# Reading a Nanobody Interface, One Substitution at a Time

The target was a guanylate cyclase domain-containing protein from the Terrabacteria group. Domains of this family are best known for making cyclic nucleotide messengers. The binder was a nanobody, a single antibody domain that contacts its target mainly through three loops, CDR1, CDR2 and CDR3. Every structure and every outcome below came from a prediction model's view of the interface; none was measured in a laboratory.

Target sequence: MTDIEASTALLRHLGDRYGDLLNDVRGIVRQAVVQAGGREVDAHADEFFAVFARSGAAIEATVAVQRTLSERAWPDGLDVRVRAGIHSGRPTLTETGYIGMTVHTVARVCSAGHGGQILVSGETKASIEGSLPAGVRFHSLGEHRLRGLTHGETLFQVMAEGLLADFPPLRTLPAR

Starting nanobody sequence: EVQLVESGGGLVQAGGSLRLSCVASGITVKYNRVAWYRQPPGNERDWVATIGPGIKKYADSVKGRFTVSRDNAKNTLYLQMNSLEPEDTATYYCWDIINDIWGQGTLVTVSS

Modelled complex:
């Protein structure tokens, strides 16, 4: 799952040009999802949701997204960035889309990060089991409390060449 | 509370140099994307430059003359303006993209 960092500020500042920016971001995400063999589920406002049969494919797609966004020219040199979250589980598919705790968890993992960051849950890291894409490493960020979840989530940052590595603390609930 | 305070504006002769500062509080400039804009008298704000983690970008009108930088220890951003022209006369603002916060501005006047 991805969303645009500071999308409201960008919309206010760019006005009519924001639509082109949003379409460019969606195009980059869609291409990366297709190239990794994933399936788009939903694109609403600045949010994008896709599913993959393999956690390694989701990581490949999100690394490609972050690299492509960092290389692209943006209006006023604004350097448009997305937050990216990956979670592995078994969502419930209905006639209207995916539902269940898995969908809520990936949304909270995504919103805990910063623009240019890729976060994965402990479930996603465990599901890799030695099939990690070449050049990708995990950096543990420890256990965090996420809004609307009753249990802490162990979160990991995906590290790869060409990605930003140094970020502020995660956007999570305070420790008790 | 997030605040940006510009300073260093003033009167300078054409061909001269000036260094603007943007002192930040409530954010850490190391992680933030900040843009410099300028508003010439009676005109709209124009983009000048953007600085952030791994990025420095400049408007075509200032490339080669202006340089952005940051000092993380002082939590301050700089705009070094060289080879100033009368057309550079404006109020200069810094803008924090993440928090959508503008500074109050600092006036630069370039005389012939």
């Amino acid at each position: 799952m991805t969303d645009i960092e500071a999308s409201t500020a960008l919309l206010r500042h760019l006005g009519d040009r924001y639509g082109d920016l949003l379409n460019d971001v969606r195009g980059i995400v869609r291409q990366a999802v297709v190239q990794a063999g994933g399936r788009e589920v939903d694109a609403h406002a600045d949010e994008f949701f896709a599913v993959f049969a393999r956690s390694g494919a989701a990581i490949e797609a999100t690394v490609a997204v972050q690299r492509t966004l960092s290389e692209r020219a943006w209006p006023d040199g604004l350097d448009v960035r997305v937050r990216a979250g990956i979670h592995s589980g078994r969502p419930t598919l209905t006639e209207t889309g995916y539902i269940g705790m898995t969908v809520h968890t990936v949304a909270r993992v995504c919103s805990a990060g910063h623009g240019g960051q890729i976060l994965v849950s402990g479930e996603t890291k465990a599901s890799i089991e030695g099939s990690l894409p070449a050049g990708v490493r995990f950096h543990s960020l420890g256990e965090h409390r996420l809004r609307g979840l009753t249990h802490g989530e162990t979160l990991f940052q995906v590290m790869a060449e060409g990605l930003l590595a140094d970020f502020p603390p995660l956007r999570t609930l305070p420790a008790r | 509370e997030v605040q940006l305070v510009e300073s260093g504006g003033g009167l300078v002769q054409a061909g001269g140099s000036l260094r603007l500062s943007c002192v930040a509080s409530g954010i850490t400039v190391k992680y933030n994307r900040v843009a410099w804009y300028r508003q010439p008298p009676g005109n709209e704000r124009d983009w000048v430059a953007t600085i952030g983690p791994g990025i420095k970008k400049y408007a075509d009108s200032v490339k080669g003359r202006f340089t952005v930088s940051r000092d993380n220890a002082k939590n301050t951003l700089y705009l070094q303006m060289n080879s100033l022209e009368p057309e550079d006369t404006a109020t200069y603002y810094c803008w924090d993209i993440i928090n959508d916060i503008w500074g109050q501005g600092t006036l630069v006047t370039v005389s012939s």

Residues are numbered sequentially along each chain, so the nanobody numbers do not follow an antibody numbering scheme.

## The site

The modelled site on the target had three parts. One was a helix carrying Ala9, Leu10, Arg12 and His13, with Glu5 and Ala6 in the loop just before it. The second was a loop running through Asp76, Gly77, Leu78, Asp79 and Arg81. The third was a loop near the far end of the chain, with Leu164, Asp166, Phe167, Pro168 and Arg171. The surface therefore mixed acidic residues, a few basic ones and greasy patches.

In the starting nanobody, CDR1 reached the third part through Lys30, which formed a salt bridge with target Asp166, and Tyr31. CDR1 also supplied Arg33, which paired with target Glu5. CDR2 lay along the Asp76 to Arg81 loop. CDR3 covered the helix, where binder Asp100 formed a salt bridge with target Arg12. Framework residues Tyr37, Trp47 and Trp102 added contacts to His13, Asp76 and Gly77. This design was the first reference.

## Thr50Phe

Thr50 sat in CDR2. Its side chain hydrogen-bonded to the backbone of target Asp76 and rested against Gly77. The substitution put a large aromatic ring in place of this small polar side chain.

The mutant ranked worse, and the reference stayed as it was. The model could not settle on a reliable placement for Phe50, so no new contacts can be read. A likely reason is that phenylalanine's side chain cannot form the hydrogen bond that threonine made, and it is much bulkier.

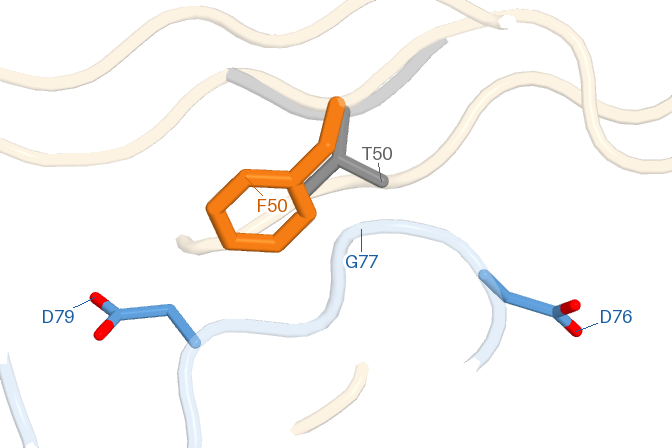
Close-up of Thr50Phe, with the old side chain in gray, the new one in orange and target residues Asp76, Gly77 and Asp79 in blue. Dashes in these pictures mark polar contacts in a single prediction; a bond that most other predictions lack is treated as absent in the text.

## Lys57Leu + Trp95Asn

Lys57, in CDR2, lay against target Gly77. Trp95, in CDR3, covered His13 and Leu78. One substitution removed a positive charge, and the other exchanged a broad aromatic side chain for a small polar one.

This mutant was expected to be a far weaker binder, so the reference was kept. Neither new residue had a dependable modelled position. The loss of Trp95's large nonpolar surface may have contributed, but the two changes were never separated.

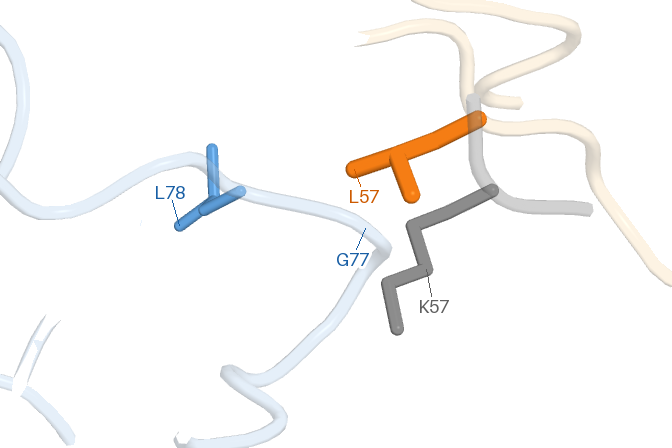
Close-up of Lys57Leu near target residues Gly77 and Leu78.

## Tyr31Trp + Pro53His

Tyr31 in CDR1 packed against target Asp166, Phe167 and Pro168. Pro53 in CDR2 made a hydrogen bond to Arg81 through its own backbone. Tryptophan kept an aromatic ring at 31, while histidine brought a polar ring to 53.

The predicted ranking was about the same, and the reference did not change. Trp31 touched the same three target residues as Tyr31. His53 lost the backbone bond to Arg81 but packed against Leu164. The preserved aromatic contact probably helps explain the small net effect.

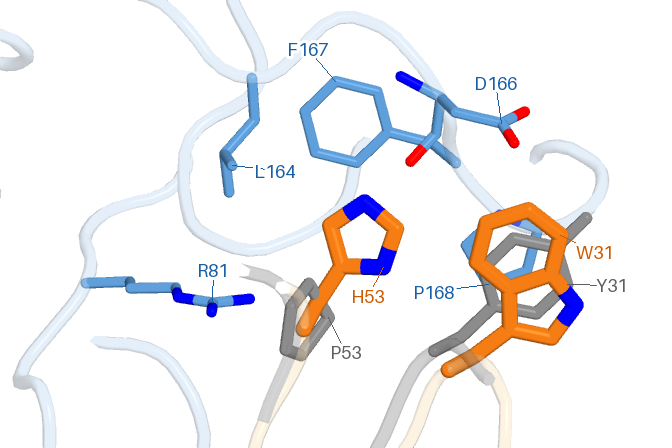
Close-up of Tyr31Trp and Pro53His with target residues Arg81, Leu164, Asp166, Phe167 and Pro168.

## Tyr31Val + Lys57Arg

Here Tyr31, with its contacts to target Asp166, Phe167 and Pro168, became valine. Lys57, still resting on Gly77, became arginine, which kept the positive charge but enlarged the side chain.

The pair was expected to hurt binding, and the reference carried on unchanged. The model gave no trustworthy contacts for either new residue. Valine is greasy but has no aromatic ring and less surface to offer Phe167 and Pro168, which may have mattered; a contribution from Arg57 cannot be excluded.

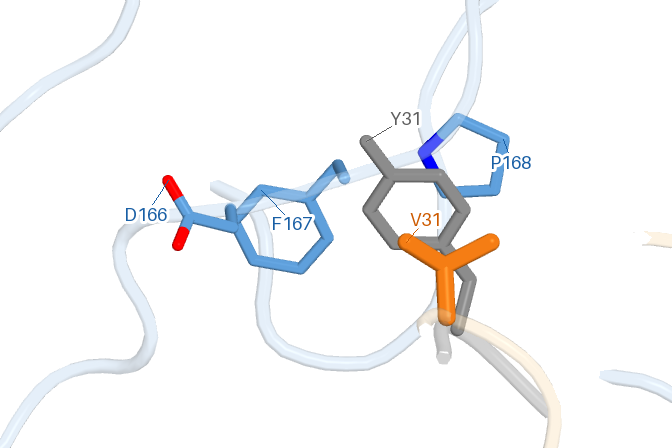
Close-up of Tyr31Val with target residues Asp166, Phe167 and Pro168.

## Tyr31Phe + Ile97Leu

Tyr31 was replaced by phenylalanine, which keeps the ring but loses the hydroxyl group. In CDR3, Ile97, which had packed on target Leu78, became leucine, a side chain of the same size but different shape.

This mutant ranked better and became the new reference. Phe31 held all three of Tyr31's contacts. Leu97 now packed on Ala6 and Leu10 instead of Leu78. Elsewhere, Thr50 gained contact with Leu78, while Arg33 no longer packed on Asp79. Leucine's fit against other nonpolar side chains is a plausible source of the gain, though the two substitutions arrived together.

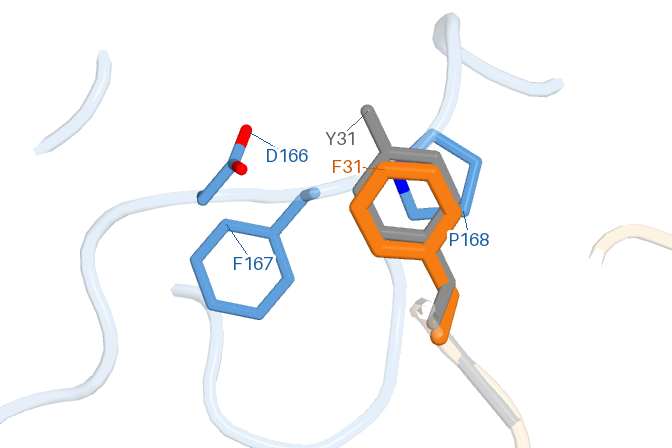
Close-up of Tyr31Phe with target residues Asp166, Phe167 and Pro168.

## Lys30Gly + Arg33Lys + Ala35Pro

All three positions were in CDR1. Lys30 formed the salt bridge with target Asp166. Arg33 formed one with Glu5, hydrogen-bonded through its side chain to the backbones of Leu78 and Asp79, and packed on Arg81 despite their matching charges. Ala35 made only slight contact with Leu78.

The triple mutant ranked far worse, leaving the reference in place. Gly30 had no steady contact. Lys33 paired with Asp79 rather than Glu5, and its backbone also bonded to Asp79. Pro35 packed on Leu78, and Leu97 gained contact with Ala9. Against that, Phe31 lost Phe167 and Pro168, and Trp47 lost its packing on Gly77. Glycine cannot replace lysine's charge, a probable part of the cost, but the three effects cannot be divided.

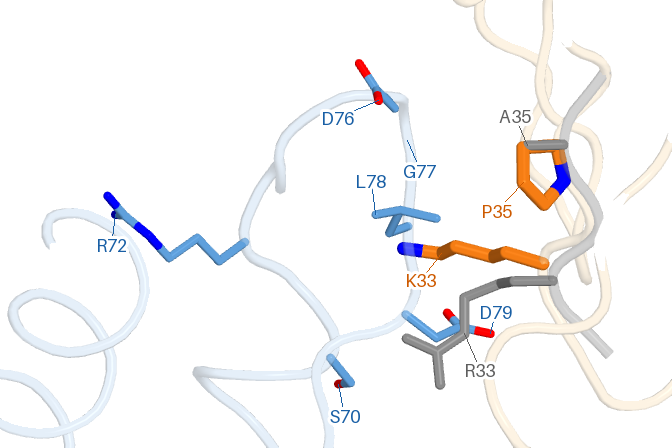
Close-up of Arg33Lys and Ala35Pro, with the old binder laid onto the new pose and target residues Ser70, Arg72, Asp76, Gly77, Leu78 and Asp79 drawn.

## Pro53Ile + Ile55Val

Both positions were in CDR2. Pro53 offered its backbone hydrogen bond to target Arg81, and Ile55 packed on Asp79. The new residues were both nonpolar and branched, with valine slightly smaller than isoleucine.

The change was expected to make little difference, and the reference remained. Ile53 made backbone hydrogen bonds to Asp79 and Arg81 and packed on Leu164, whereas Val55 only grazed Asp79. Arg33 gained packing on Asp79 but lost its bond to the Leu78 backbone. These gains and losses may have roughly balanced.

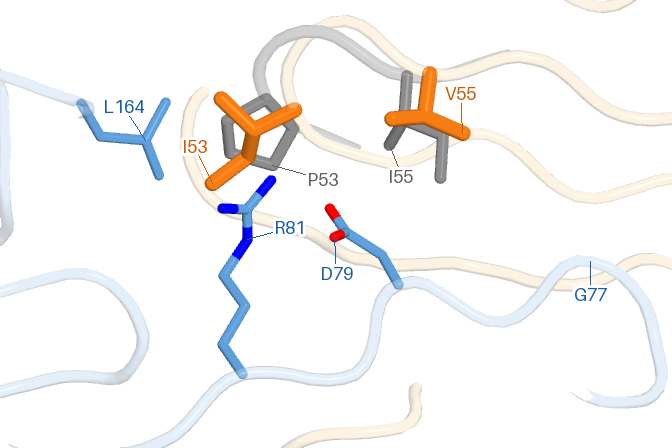
Close-up of Pro53Ile and Ile55Val with target residues Gly77, Asp79, Arg81 and Leu164.

## Pro53Phe + Leu97Phe + Asp100Gly

Pro53 again began with its backbone bond to target Arg81. Leu97 packed on Ala6 and Leu10, and Asp100 touched Ala9 while forming the salt bridge with Arg12. Two positions received aromatic rings, and the third lost its side chain.

The mutant was expected to be a weaker binder, and the reference was retained. Phe53 packed on Arg81 and Leu164, and Phe97 kept its two contacts while adding Leu78. Gly100 made only slight contact with Ala9. Arg33 gained Asp79 packing but lost its bond to the Leu78 backbone; Thr50 lost Leu78, and Ile55 lost Asp79. The missing negative charge opposite Arg12 is a reasonable suspect, though not an isolated one.

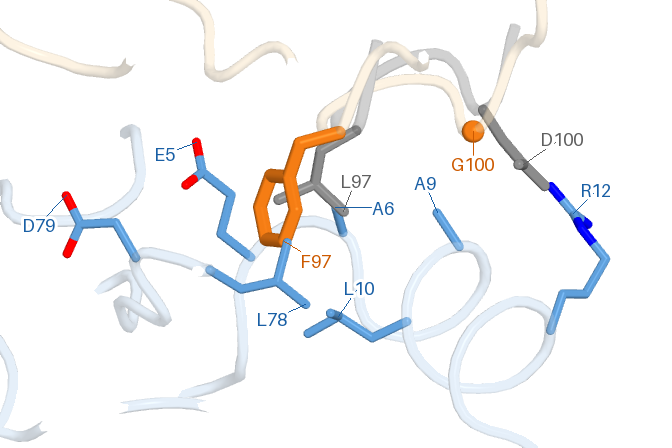
Close-up of Leu97Phe and Asp100Gly with target residues Glu5, Ala6, Ala9, Leu10, Arg12, Leu78 and Asp79.

## Ile55Val

This substitution tested position 55 alone. Ile55 packed on target Asp79, and valine shortened the side chain slightly.

The mutant ranked about level with the reference, which was not replaced. Val55 still packed on Asp79, although Arg33 lost its hydrogen bond to the Leu78 backbone. The close similarity of the two side chains probably accounts for the result.

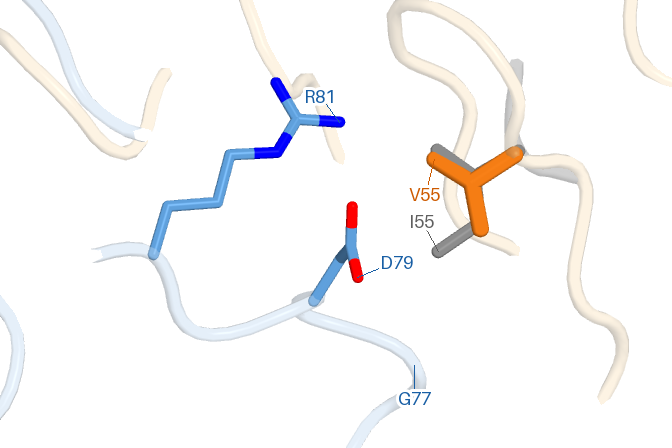
Close-up of Ile55Val with target residues Gly77, Asp79 and Arg81.

## Thr28Asn + Arg33Lys + Pro53Ile

Thr28, in CDR1, had no steady target contact. Arg33 again started with its Glu5 salt bridge, its side-chain bonds to the Leu78 and Asp79 backbones, and its packing on Arg81. Pro53 had the backbone bond to Arg81.

The combination was expected to help, and it became the new reference. Asn28 still touched nothing steadily. Lys33 formed salt bridges with both Glu5 and Asp79 and packed on Asp79, though it remained near the like-charged Arg81. Ile53 made backbone bonds to Asp79 and Arg81 and packed on Leu164. Trp95 lost its contact with Leu78. Lysine's pairing with two acidic residues offers a sensible explanation, but the gain belongs to the set.

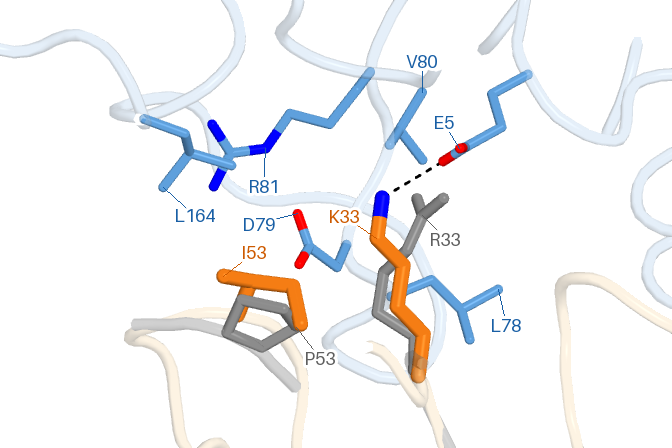
Close-up of Arg33Lys and Pro53Ile with target residues Glu5, Leu78, Asp79, Val80, Arg81 and Leu164.

## Asn32Ala

Asn32 lay in CDR1 between two contacting residues, Phe31 and Lys33, but had no steady target contact itself. Alanine replaced its polar side chain with a small nonpolar one.

This single substitution ranked better and was carried forward as the reference. Ala32 also made no steady contact. The one listed change was at its neighbor: Lys33 gained a side-chain hydrogen bond to the backbone of Asp79. The effect may have been indirect, but the contacts do not establish how it arose.

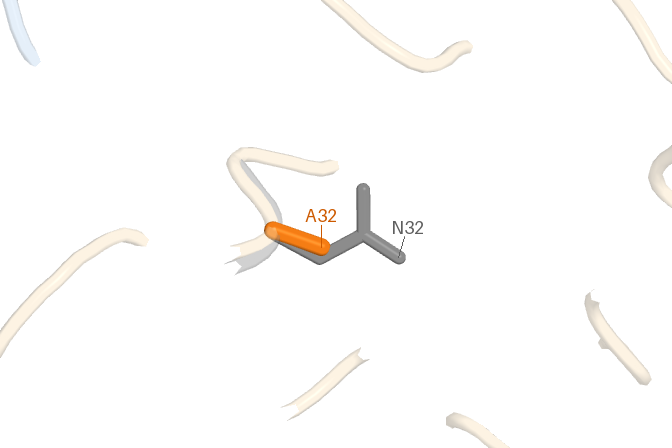
Close-up of Asn32Ala, where no target residue is close enough to be drawn.

## Thr50Gly + Leu97Pro

Thr50 still hydrogen-bonded to the Asp76 backbone and packed on Gly77. Leu97 still packed on Ala6 and Leu10. Glycine removed the first side chain altogether, and proline put a rigid residue in CDR3.

The mutant was expected to be a far weaker binder, and the reference stood. The model offered no reliable position for either replacement. Glycine has no side chain with which to make threonine's hydrogen bond, a likely contribution, while the share due to Pro97 remains unknown.

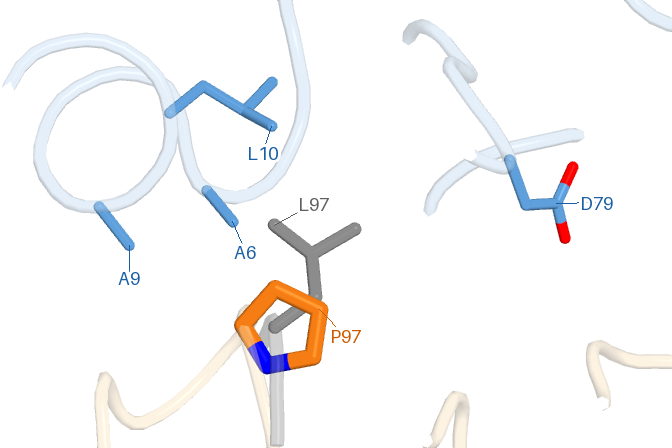
Close-up of Leu97Pro with target residues Ala6, Ala9, Leu10 and Asp79.

## Phe31Ala + Ile53Pro

Phe31 packed on target Asp166, Phe167 and Pro168. Ile53, in the current reference, made a backbone hydrogen bond to Asp79 and packed on Leu164. Alanine removed the ring at 31, and proline returned to 53.

The pair ranked far worse, so the reference was kept. Ala31 reached only Pro168, and Pro53 made only slight contact with Asp79 and Leu164. Lys30 also lost its salt bridge with Asp166, while Lys33 no longer sat close to Arg81. The much smaller nonpolar surface at 31 probably contributed, alongside whatever Pro53 cost.

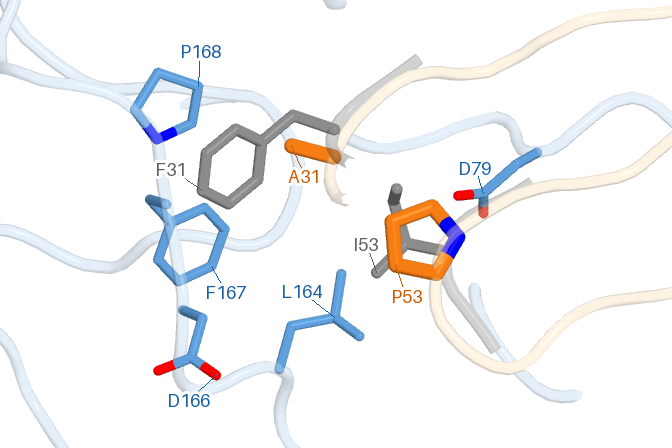
Close-up of Phe31Ala and Ile53Pro with target residues Asp79, Leu164, Asp166, Phe167 and Pro168.

## Phe31Tyr

Phe31 again began packed on target Asp166, Phe167 and Pro168. Tyrosine restored the hydroxyl group without giving up the ring.

The mutant was expected to bind about as well as the reference, which did not change. Tyr31 kept all three packing contacts and added a hydrogen bond to Asp166. That extra bond brought no clear predicted benefit, which suggests that the shared aromatic ring mattered more than the hydroxyl.

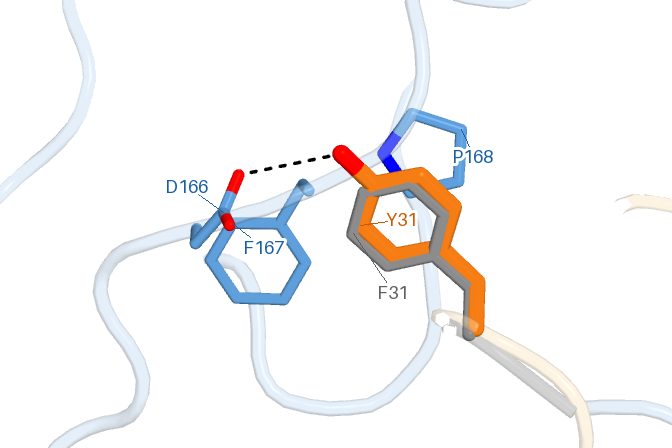
Close-up of Phe31Tyr with target residues Asp166, Phe167 and Pro168.

## Lys33His

Lys33 formed salt bridges with target Glu5 and Asp79, hydrogen-bonded to the Asp79 backbone and packed on Asp79, all while lying near Arg81. Histidine is shorter and often uncharged near neutral pH.

This lone substitution ranked far worse, and the reference remained. His33 kept only the packing on Asp79, and Ile53 lost its backbone bond to that same residue. The loss of a dependable positive charge facing two acidic residues is the likeliest reason.

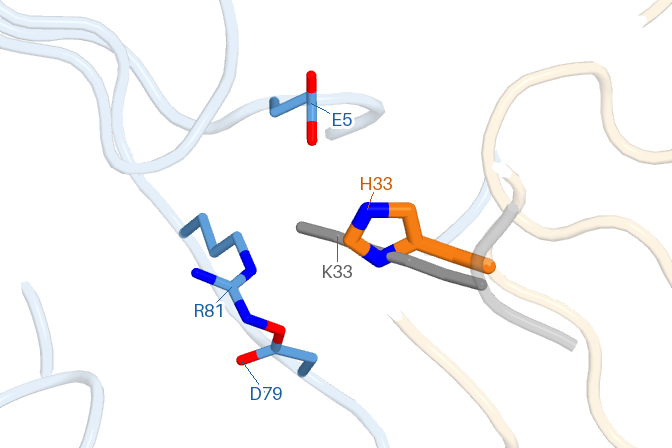
Close-up of Lys33His with target residues Glu5, Asp79 and Arg81.

## Phe31Arg + Ile53Arg + Asp100Thr

Phe31 packed on target Asp166, Phe167 and Pro168; Ile53 bonded through its backbone to Asp79 and packed on Leu164; and Asp100 touched Ala9 and formed the salt bridge with Arg12. Two nonpolar side chains became positively charged, and an acidic one became neutral.

The mutant was expected to hurt binding badly, and the reference survived unchanged. None of the three new residues was placed with confidence. Threonine cannot supply the negative charge that aspartate offered Arg12, one probable cost among three changes that were not separated.

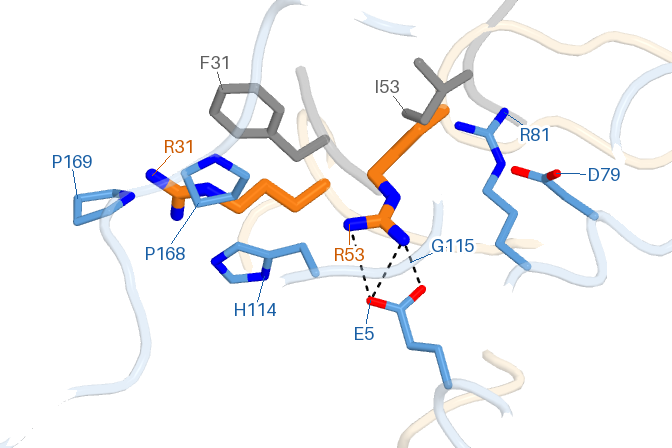
Close-up of Ile53Arg and Phe31Arg with target residues Glu5, Asp79, Arg81, His114, Gly115, Pro168 and Pro169.

## The final design

The best design overall was the reference established by Asn32Ala. Relative to the starting nanobody, it carried Thr28Asn, Tyr31Phe, Asn32Ala, Arg33Lys, Pro53Ile and Ile97Leu. It ranked far better than the start, and its modelled interface was confident.

Final nanobody sequence: EVQLVESGGGLVQAGGSLRLSCVASGINVKFAKVAWYRQPPGNERDWVATIGIGIKKYADSVKGRFTVSRDNAKNTLYLQMNSLEPEDTATYYCWDLINDIWGQGTLVTVSS

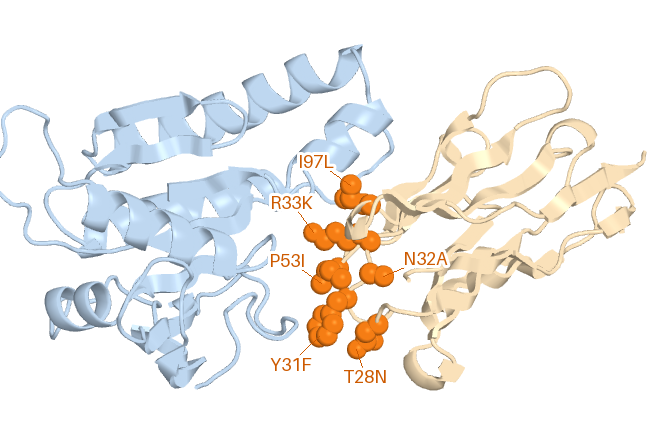
The whole final complex, with the target in pale blue, the binder in pale orange and the side chains that differ from the start shown as orange spheres.

## What this target wants from a binder

The predictions favored a positive charge at position 33, facing target Glu5 and Asp79. Histidine there was strongly disfavored on its own. Lysine appeared in the improved design, but it arrived with other changes and also featured in a poor triple mutant, so its advantage over arginine is unproven.

Position 31 called for an aromatic side chain against Asp166, Phe167 and Pro168. Phenylalanine and tyrosine ranked about equally, and tryptophan was tolerated alongside Pro53His. Valine, alanine and arginine appeared only in mutants that ranked worse, always with partners. Beside it, Lys30 supplied a charge for Asp166, and its one replacement, glycine, came in a poor triple mutant.

In CDR2, Thr50 suited the Asp76 backbone and Gly77; phenylalanine was disfavored alone, and glycine in a pair. Position 53 was more forgiving: proline, histidine and isoleucine all appeared in acceptable settings, while arginine and phenylalanine appeared only in losing combinations. Isoleucine and valine were nearly interchangeable at 55. Lys57 is best kept for now, since both replacements came in weaker-ranked pairs.

In CDR3, a leucine at 97 suited Ala6 and Leu10, while proline and phenylalanine remain doubtful because neither was tested alone. An acidic residue at 100 matched Arg12, and both neutral replacements came in losing combinations. Trp95 merits the same caution. Tyr37, Trp47, Ile98 and Trp102 also made contacts but were never varied, so their importance remains an inference. Finally, Asn32Ala showed that a residue without direct contact can still shift the prediction, so the neighbors of contact residues deserve attention too.